# Reading a minibinder interface, one mutant at a time

An arginine projects from a helix of gamma-L-glutamyl-butirosin B gamma-glutamyl cyclotransferase, offering a binder two kinds of chemistry: a charged tip to pair with and a hydrocarbon stem to lean on. This enzyme is our target, and the binder is a helical protein of 76 residues. All structures and changes in binding described here come from computation, not measurement.

Target sequence: MRLPFFVYGTLRPGECNHDLFLRGRTVAEEAARLAGAVLYEGPGYPYAVEEDEGVVYGELVTAAPDAYDRLLAGLDRLEGYAPGDPANLYERVARPVTCGDGRVVRAWVYVAAPAVAADLRANGKPIEGGAWTAS

Starting binder: GKTIEELMEEFIDLEAEFRKKMYAKAPAPELINIFQRAMRVAYKLFKKAGDDEETRKLVRNLRAQIIFLFNYWLNQ

Computed backbone of the complex, before any changes:
């Protein structure tokens, strides 16, 4: 299943991983939001934690067709995601996101893995306003 | 030898492994070993990049990320 990617952290335009992974490999980058999630602080990168309420702001990124497989593999590598691995810090999930023009699009999202999410809800520092930038 | 792309992938894998092991509270020697391996890969990347400033900038960014994580871990 080929989907665009919702990015909200170090992959956002202007953030430290954007150019390494995305520059020259996308055909669209457009403002979007993910409902039902809250951002939490991590060590230099954020976690999106799914909640009943909340919103996360980011970009919907559409891979160039000839770059999709390589981009997907690269982003999984960056996030340390492997299917079924109990050591995952993030899980890659498909979720509806809303673009600036109101379109609702299914996208890949890297959300905190269940154990990480539970710890963040109990002990983590939420990021107010749902938008992350590196300081 | 390995290409710049292969070395960058290796570095990214080592950073992800560091994050997972740090989260899991792995023993200090294990985390130090991962950090040292990542630093050696960064050295190889700088050598292979030569005067290519775009590549050198990306490598500086990758190196900064793992150093930040290492210092974060040391201050836990």
């Amino acid at each position: 299943m080929r989907l665009p990617f919702f990015v909200y952290g170090t992959l956002r335009p202007g953030e430290c991983n954007h150019d390494l992974f995305l520059r020259g490999r996308t055909v669209a980058e457009e403002a979007a939001r993910l409902a039902g999630a809250v951002l939490y602080e991590g060590p230099g990168y954020p976690y999106a934690v799914e909640e009943d309420e909340g919103v996360v702001y980011g970009e919907l990124v559409t891979a160039a067709p000839d770059a999709y497989d390589r981009l997907l593999a690269g982003l999984d590598r960056l996030e340390g995601y492997a299917p079924g691995d109990p050591a995952n810090l993030y899980e890659r999930v498909a979720r509806p996101v809303t673009c600036g023009d109101g379109r609702v699009v299914r996208a890949w999202v890297y959300v905190a893995a269940p154990a990480v999410a539970a710890d963040l809800r109990a002990n983590g520092k939420p990021i107010e306003g749902g938008a992350w930038t590196a300081s | 030898g390995k290409t710049i792309e292969e070395l960058m992938e290796e570095f990214i894998d080592l950073e992800a492994e560091f994050r997972k092991k740090m989260y899991a509270k792995a023993p200090a020697p294990e985390l130090i070993n991962i950090f040292q391996r990542a630093m050696r890969v960064a050295y190889k990347l700088f050598k292979k990049a030569g005067d290519d400033e775009e590549t050198r900038k990306l490598v500086r960014n990758l190196r900064a990320q793992i150093i930040f994580l290492f210092n974060y871990w040391l201050n836990q």

That arginine is target R77, which meets E9, I12 and D13 on the binder's first helix. The binder's third helix runs past target L20 and C16 to a loop holding P43 and G44. Each mutant is built on and compared with the template, meaning the best design so far.

## A16Y + F68S

Adding A16Y + F68S to the binder should make binding much weaker. In the template, binder A16 on helix 1 just grazes target R77 and G80, while F68 on helix 3 rests against target P43 and G44. The mutant cannot be placed reliably on the target. Tyrosine may crowd a tight space, or serine may leave the loop uncovered, but the pair does not separate these effects. The template stays.

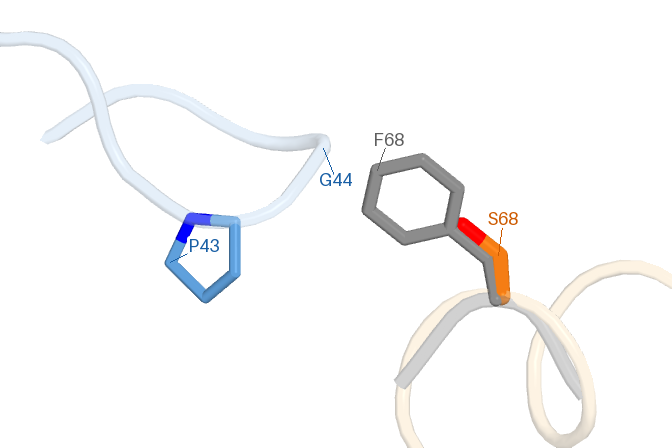
F68S beside target P43 and G44, overlaid on the template's pose, with the old side chain gray, the new one orange and target residues blue. Each close-up shows one of several predicted models, with close polar atoms joined by dashes; the description keeps to bonds found in a majority of the models.

## I66M

The model's output for I66M is greatly improved binding to the target. Neither isoleucine nor methionine at this helix 3 position keeps a contact with the target, although binder E9 gains a salt bridge to target R77. The flexible methionine may let the helices settle differently, but the local contacts do not explain so large a gain. I66M joins the template.

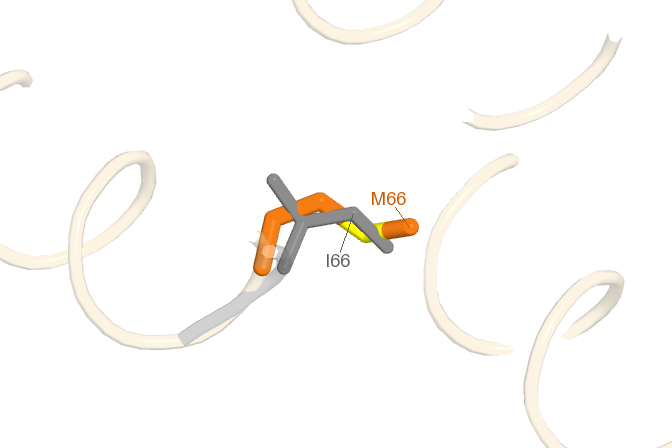
I66M, with no target residue near enough to draw.

## A64E + Y72E

With A64E + Y72E, predicted affinity falls far below the template's. Both positions lie on helix 3. Binder residue 64 has no lasting target contact before or after, residue 72 still touches target P43, and binder I12 picks up target L78. A carboxylate is plausibly a poorer partner for proline than an aromatic ring is, though the charge at 64 could also be responsible. Neither substitution is kept.

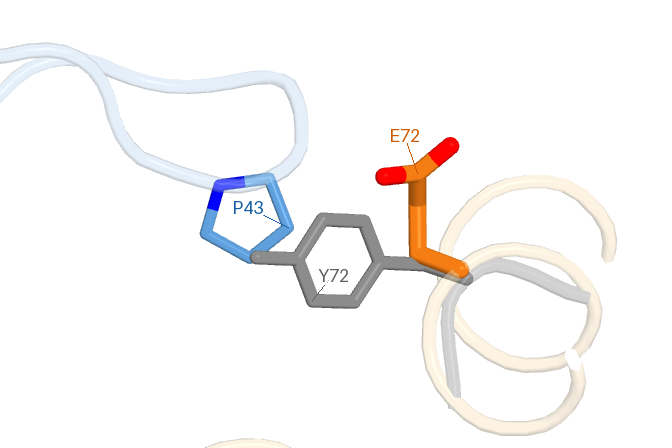
Y72E next to target P43.

## L62T + F68Q

Introducing L62T + F68Q should weaken binding sharply. On the template's third helix, L62 lies against target L20 and F68 covers target P43 and G44. The mutant has no dependable bound arrangement. Both substitutions trade a hydrophobic side chain for a smaller, polar one, so lost nonpolar packing at either site is a reasonable explanation. The template is unchanged.

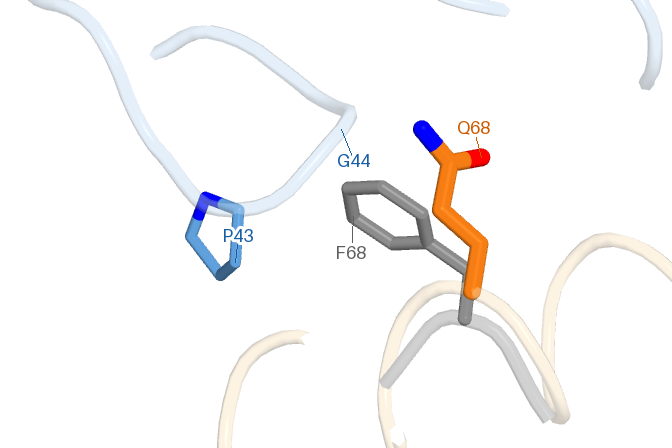
F68Q with target P43 and G44.

## F68P

For F68P, the model reports severely impaired binding. The binder ring that meets target P43 and G44 is gone, and no convincing complex emerges. This mutant isolates position 68, but proline also removes a backbone hydrogen bond donor and can kink a helix, so the damage may go beyond the missing ring. F68 stays.

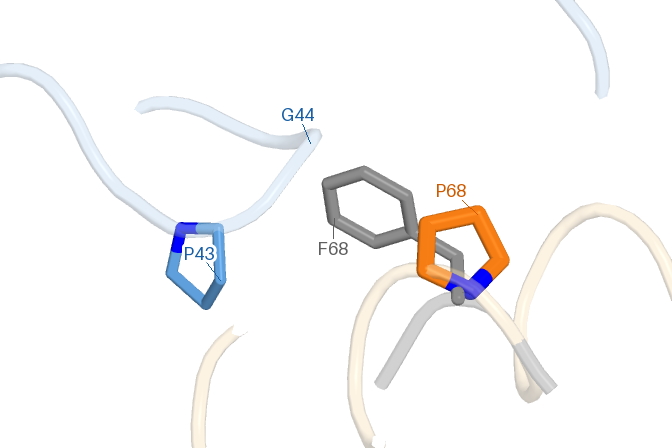
F68P alongside target P43 and G44.

## I12M + L62E

I12M + L62E leaves computed affinity greatly diminished relative to the template. Binder I12 normally nestles against target F21 and R77, and binder L62 against target L20. The mutant's position is too uncertain to assign new contacts. A charge beside leucine is a likely cost, yet methionine might also fit less well than branched isoleucine. Both are set aside.

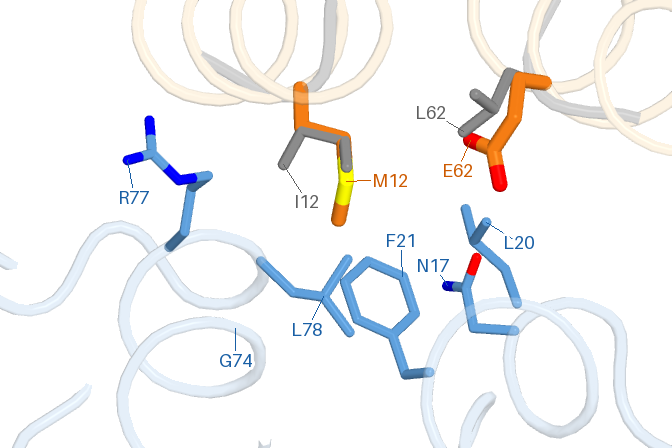
I12M + L62E overlaid on the template's pose, with target residues including L20, F21, R77 and L78.

## I12D

Putting I12D into the binder should make binding far weaker. Aspartate might seem a natural partner for target R77, but the isoleucine it replaces packs against both that arginine and target F21, and the mutant finds no reliable pose. The inference is that this spot calls for nonpolar bulk, even with a positive charge close by. I12 stays.

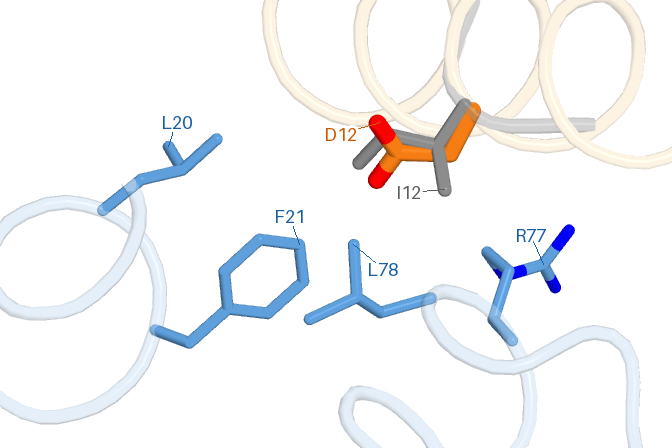
I12D superimposed on the template's pose among target L20, F21, R77 and L78.

## L58D + F70Y

The model returns improved binding for L58D + F70Y, both on helix 3. Binder L58 touches target L20, and aspartate preserves that contact while adding a salt bridge to target R23. Binder residue 70 holds no steady contact in either form. The new charge pair is the visible explanation, although neither substitution is tested alone. Both enter the template.

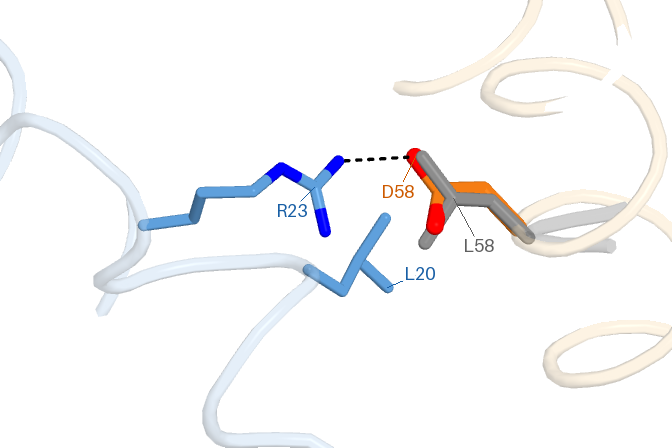
L58D near target L20 and R23.

## D13E + R19L

Predicted affinity for D13E + R19L is much lower than the template's. On helix 1, binder D13 forms a salt bridge with target R77, while R19 lies against target Y45 and hydrogen bonds to the backbone of target L78. The mutant yields no trustworthy complex. Glutamate keeps its predecessor's charge, whereas leucine cannot supply that hydrogen bond, which makes R19L the likelier but unproven cause. The pair is dropped.

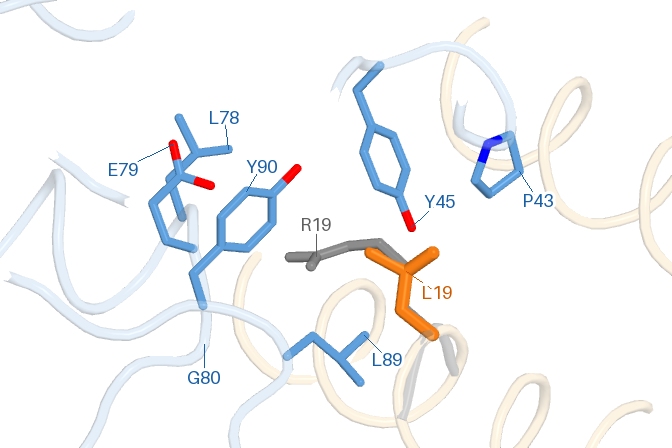
R19L overlaid on the template's pose, with target residues including P43, Y45, L78 and Y90.

## Y43D

Adding Y43D should make binding tighter. This binder position sits on helix 2, and neither side chain engages the target consistently, so contacts do not account for the result. An effect on the binder's fold or overall charge is possible. Y43D is carried into the template.

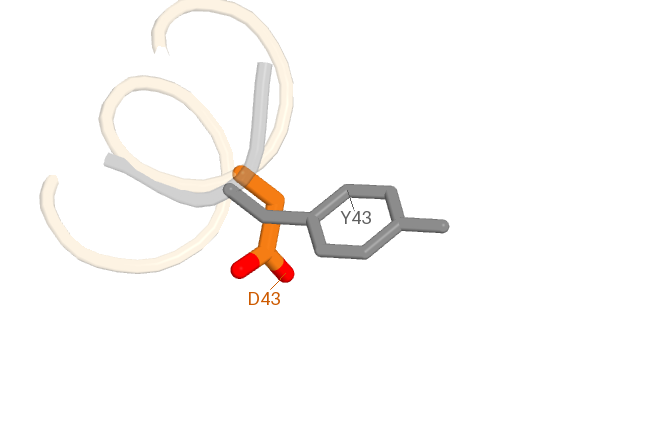
Y43D, with no target residue within drawing distance.

## I12K

Modelling I12K gives strongly impaired binding. The binder's isoleucine against target F21 and R77 becomes a long, positive side chain, and the bound pose becomes uncertain. Repulsion from R77 may contribute, but aspartate also fares badly here, so loss of a compact hydrophobic contact better explains both results. The template keeps I12.

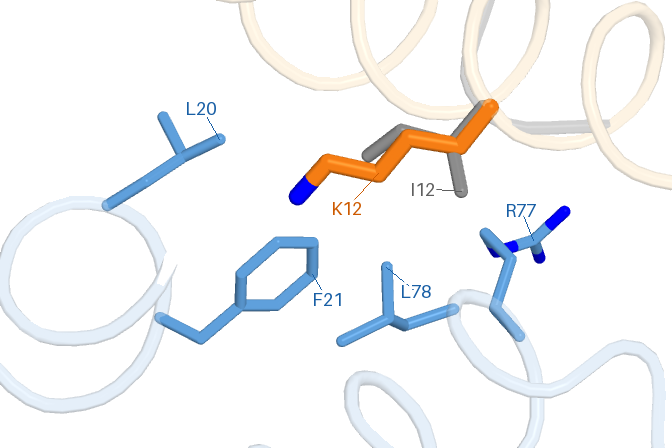
I12K laid over the template's pose beside target L20, F21, R77 and L78.

## Y72F

With Y72F, predicted affinity remains about that of the template. Either binder ring rests on target P43, suggesting that the tyrosine hydroxyl adds little. This is consistent with a preference for an aromatic face here, though it cannot settle what harms the earlier glutamate pair. Y72 remains.

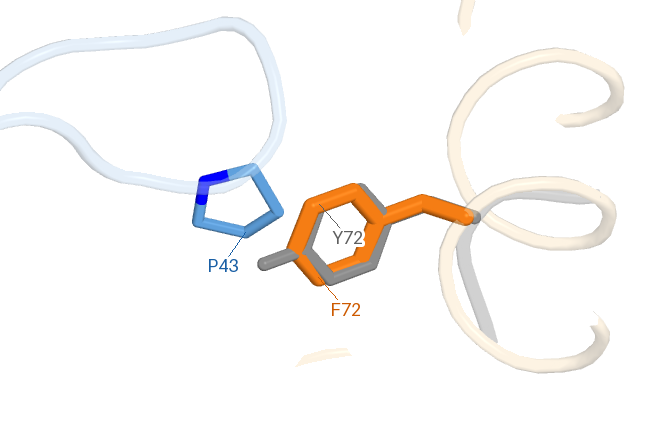
Y72F against target P43.

## D13Y

Introducing D13Y should make little difference to binding. The binder's aspartate packs and pairs with target R77, whereas tyrosine only brushes it. Meanwhile, binder I12 gains a contact with target L78. Either that contact compensates or the salt bridge is worth little, perhaps because binder E9 also pairs with R77. The template retains D13.

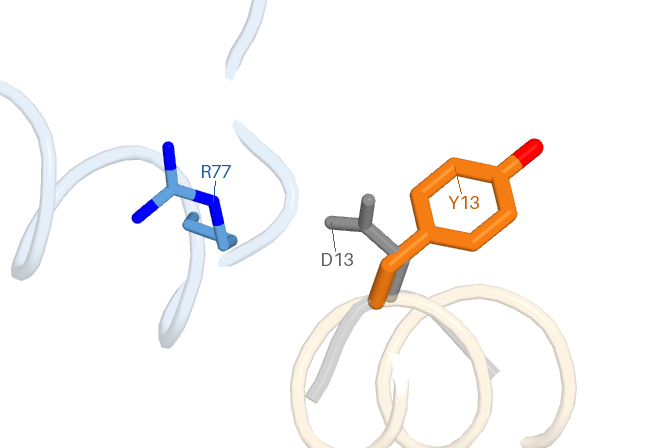
D13Y beside target R77.

## E30D

The model shows essentially unaltered binding for E30D. This helix 2 substitution shortens a binder side chain while keeping its charge, and neither version has a persistent target contact, so there is probably little to disturb. E30 stays.

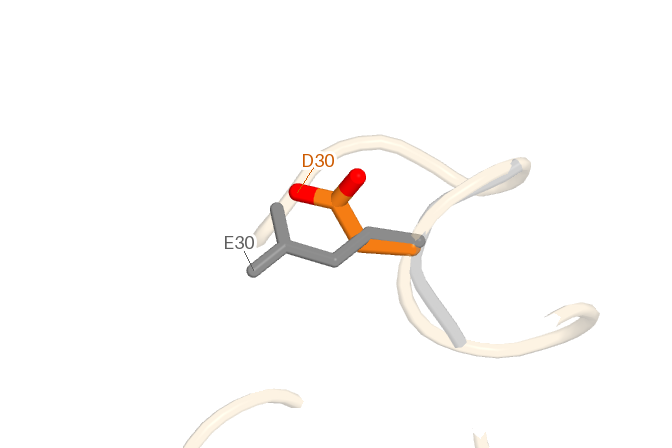
E30D, with no target residue close enough to appear.

## K20R

K20R has lower predicted affinity than the template. Binder K20 on helix 1 touches target G80, A87 and L89 and hydrogen bonds to the G80 backbone. Arginine retains A87 and L89 but loses both interactions with G80. Its broad, flat tip seems to suit this loop less well than lysine's compact amine, despite the equal charge. K20 is retained.

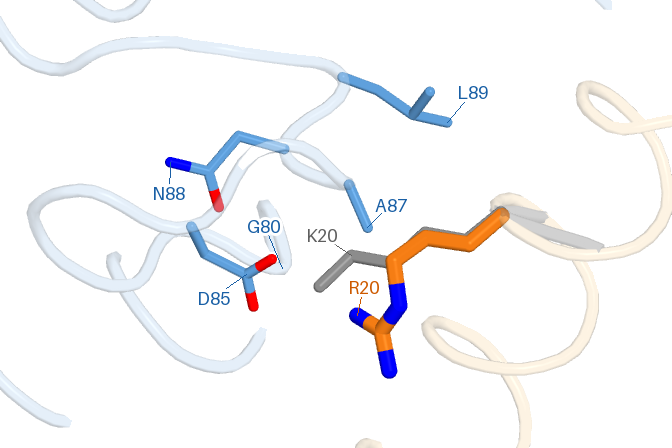
K20R among target G80, D85, A87, N88 and L89.

## N61F

Adding N61F should make binding much weaker. Binder N61 on helix 3 hydrogen bonds to the backbone of target C16. Phenylalanine cannot form that bond and establishes no stable contact in exchange. This stretch of backbone apparently suits a small polar partner. N61F is left out.

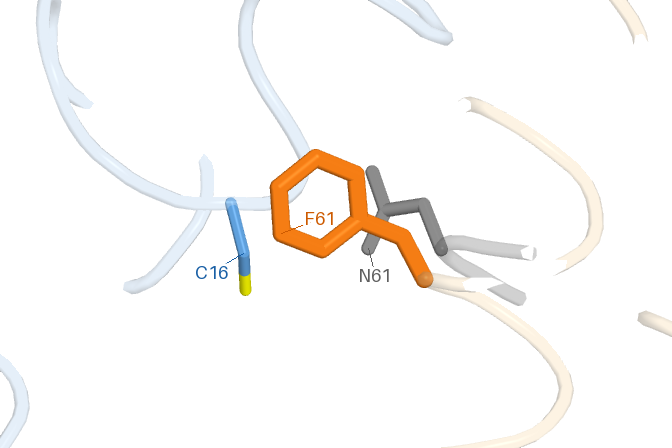
N61F near target C16.

## What this target wants from a binder

The best design carries Y43D + L58D + I66M + F70Y. It is predicted to bind far better than the start, with a confidently modelled interface.

Final binder: GKTIEELMEEFIDLEAEFRKKMYAKAPAPELINIFQRAMRVADKLFKKAGDDEETRKDVRNLRAQMIFLYNYWLNQ

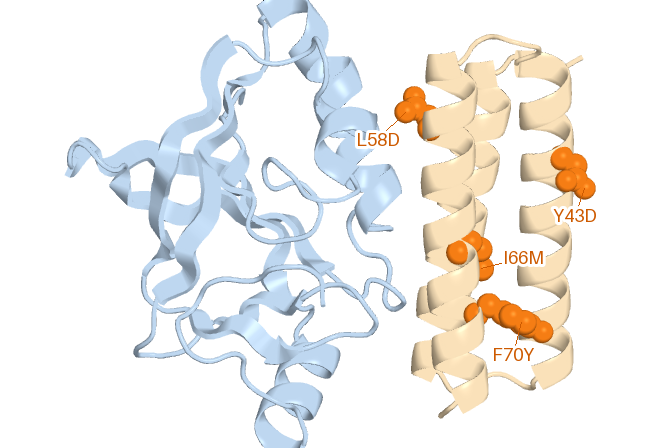
The final complex, with the target pale blue, the binder pale orange and side chains that differ from the start as orange spheres.

On binder helix 1, the predictions favor hydrophobic I12 against target F21 and R77, and lysine at 20 for the target G80 backbone. Binder R19 also looks worth keeping, though it changes only in a pair, while position 13 tolerates losing its salt bridge.

On helix 3, they favor polar N61 for the target C16 backbone and aromatic rings at 68 and 72 over target P43 and G44, with tyrosine or phenylalanine serving at 72. Paired substitutions suggest a nonpolar residue at 62 for target L20 and an acid at 58 for target R23. Away from the interface, binder M66 and D43 are favored for reasons the contacts leave open.

The predictions argue against either charge at binder position 12, proline at 68, and replacements at 20 or 61 that give up a hydrogen bond to the target's backbone.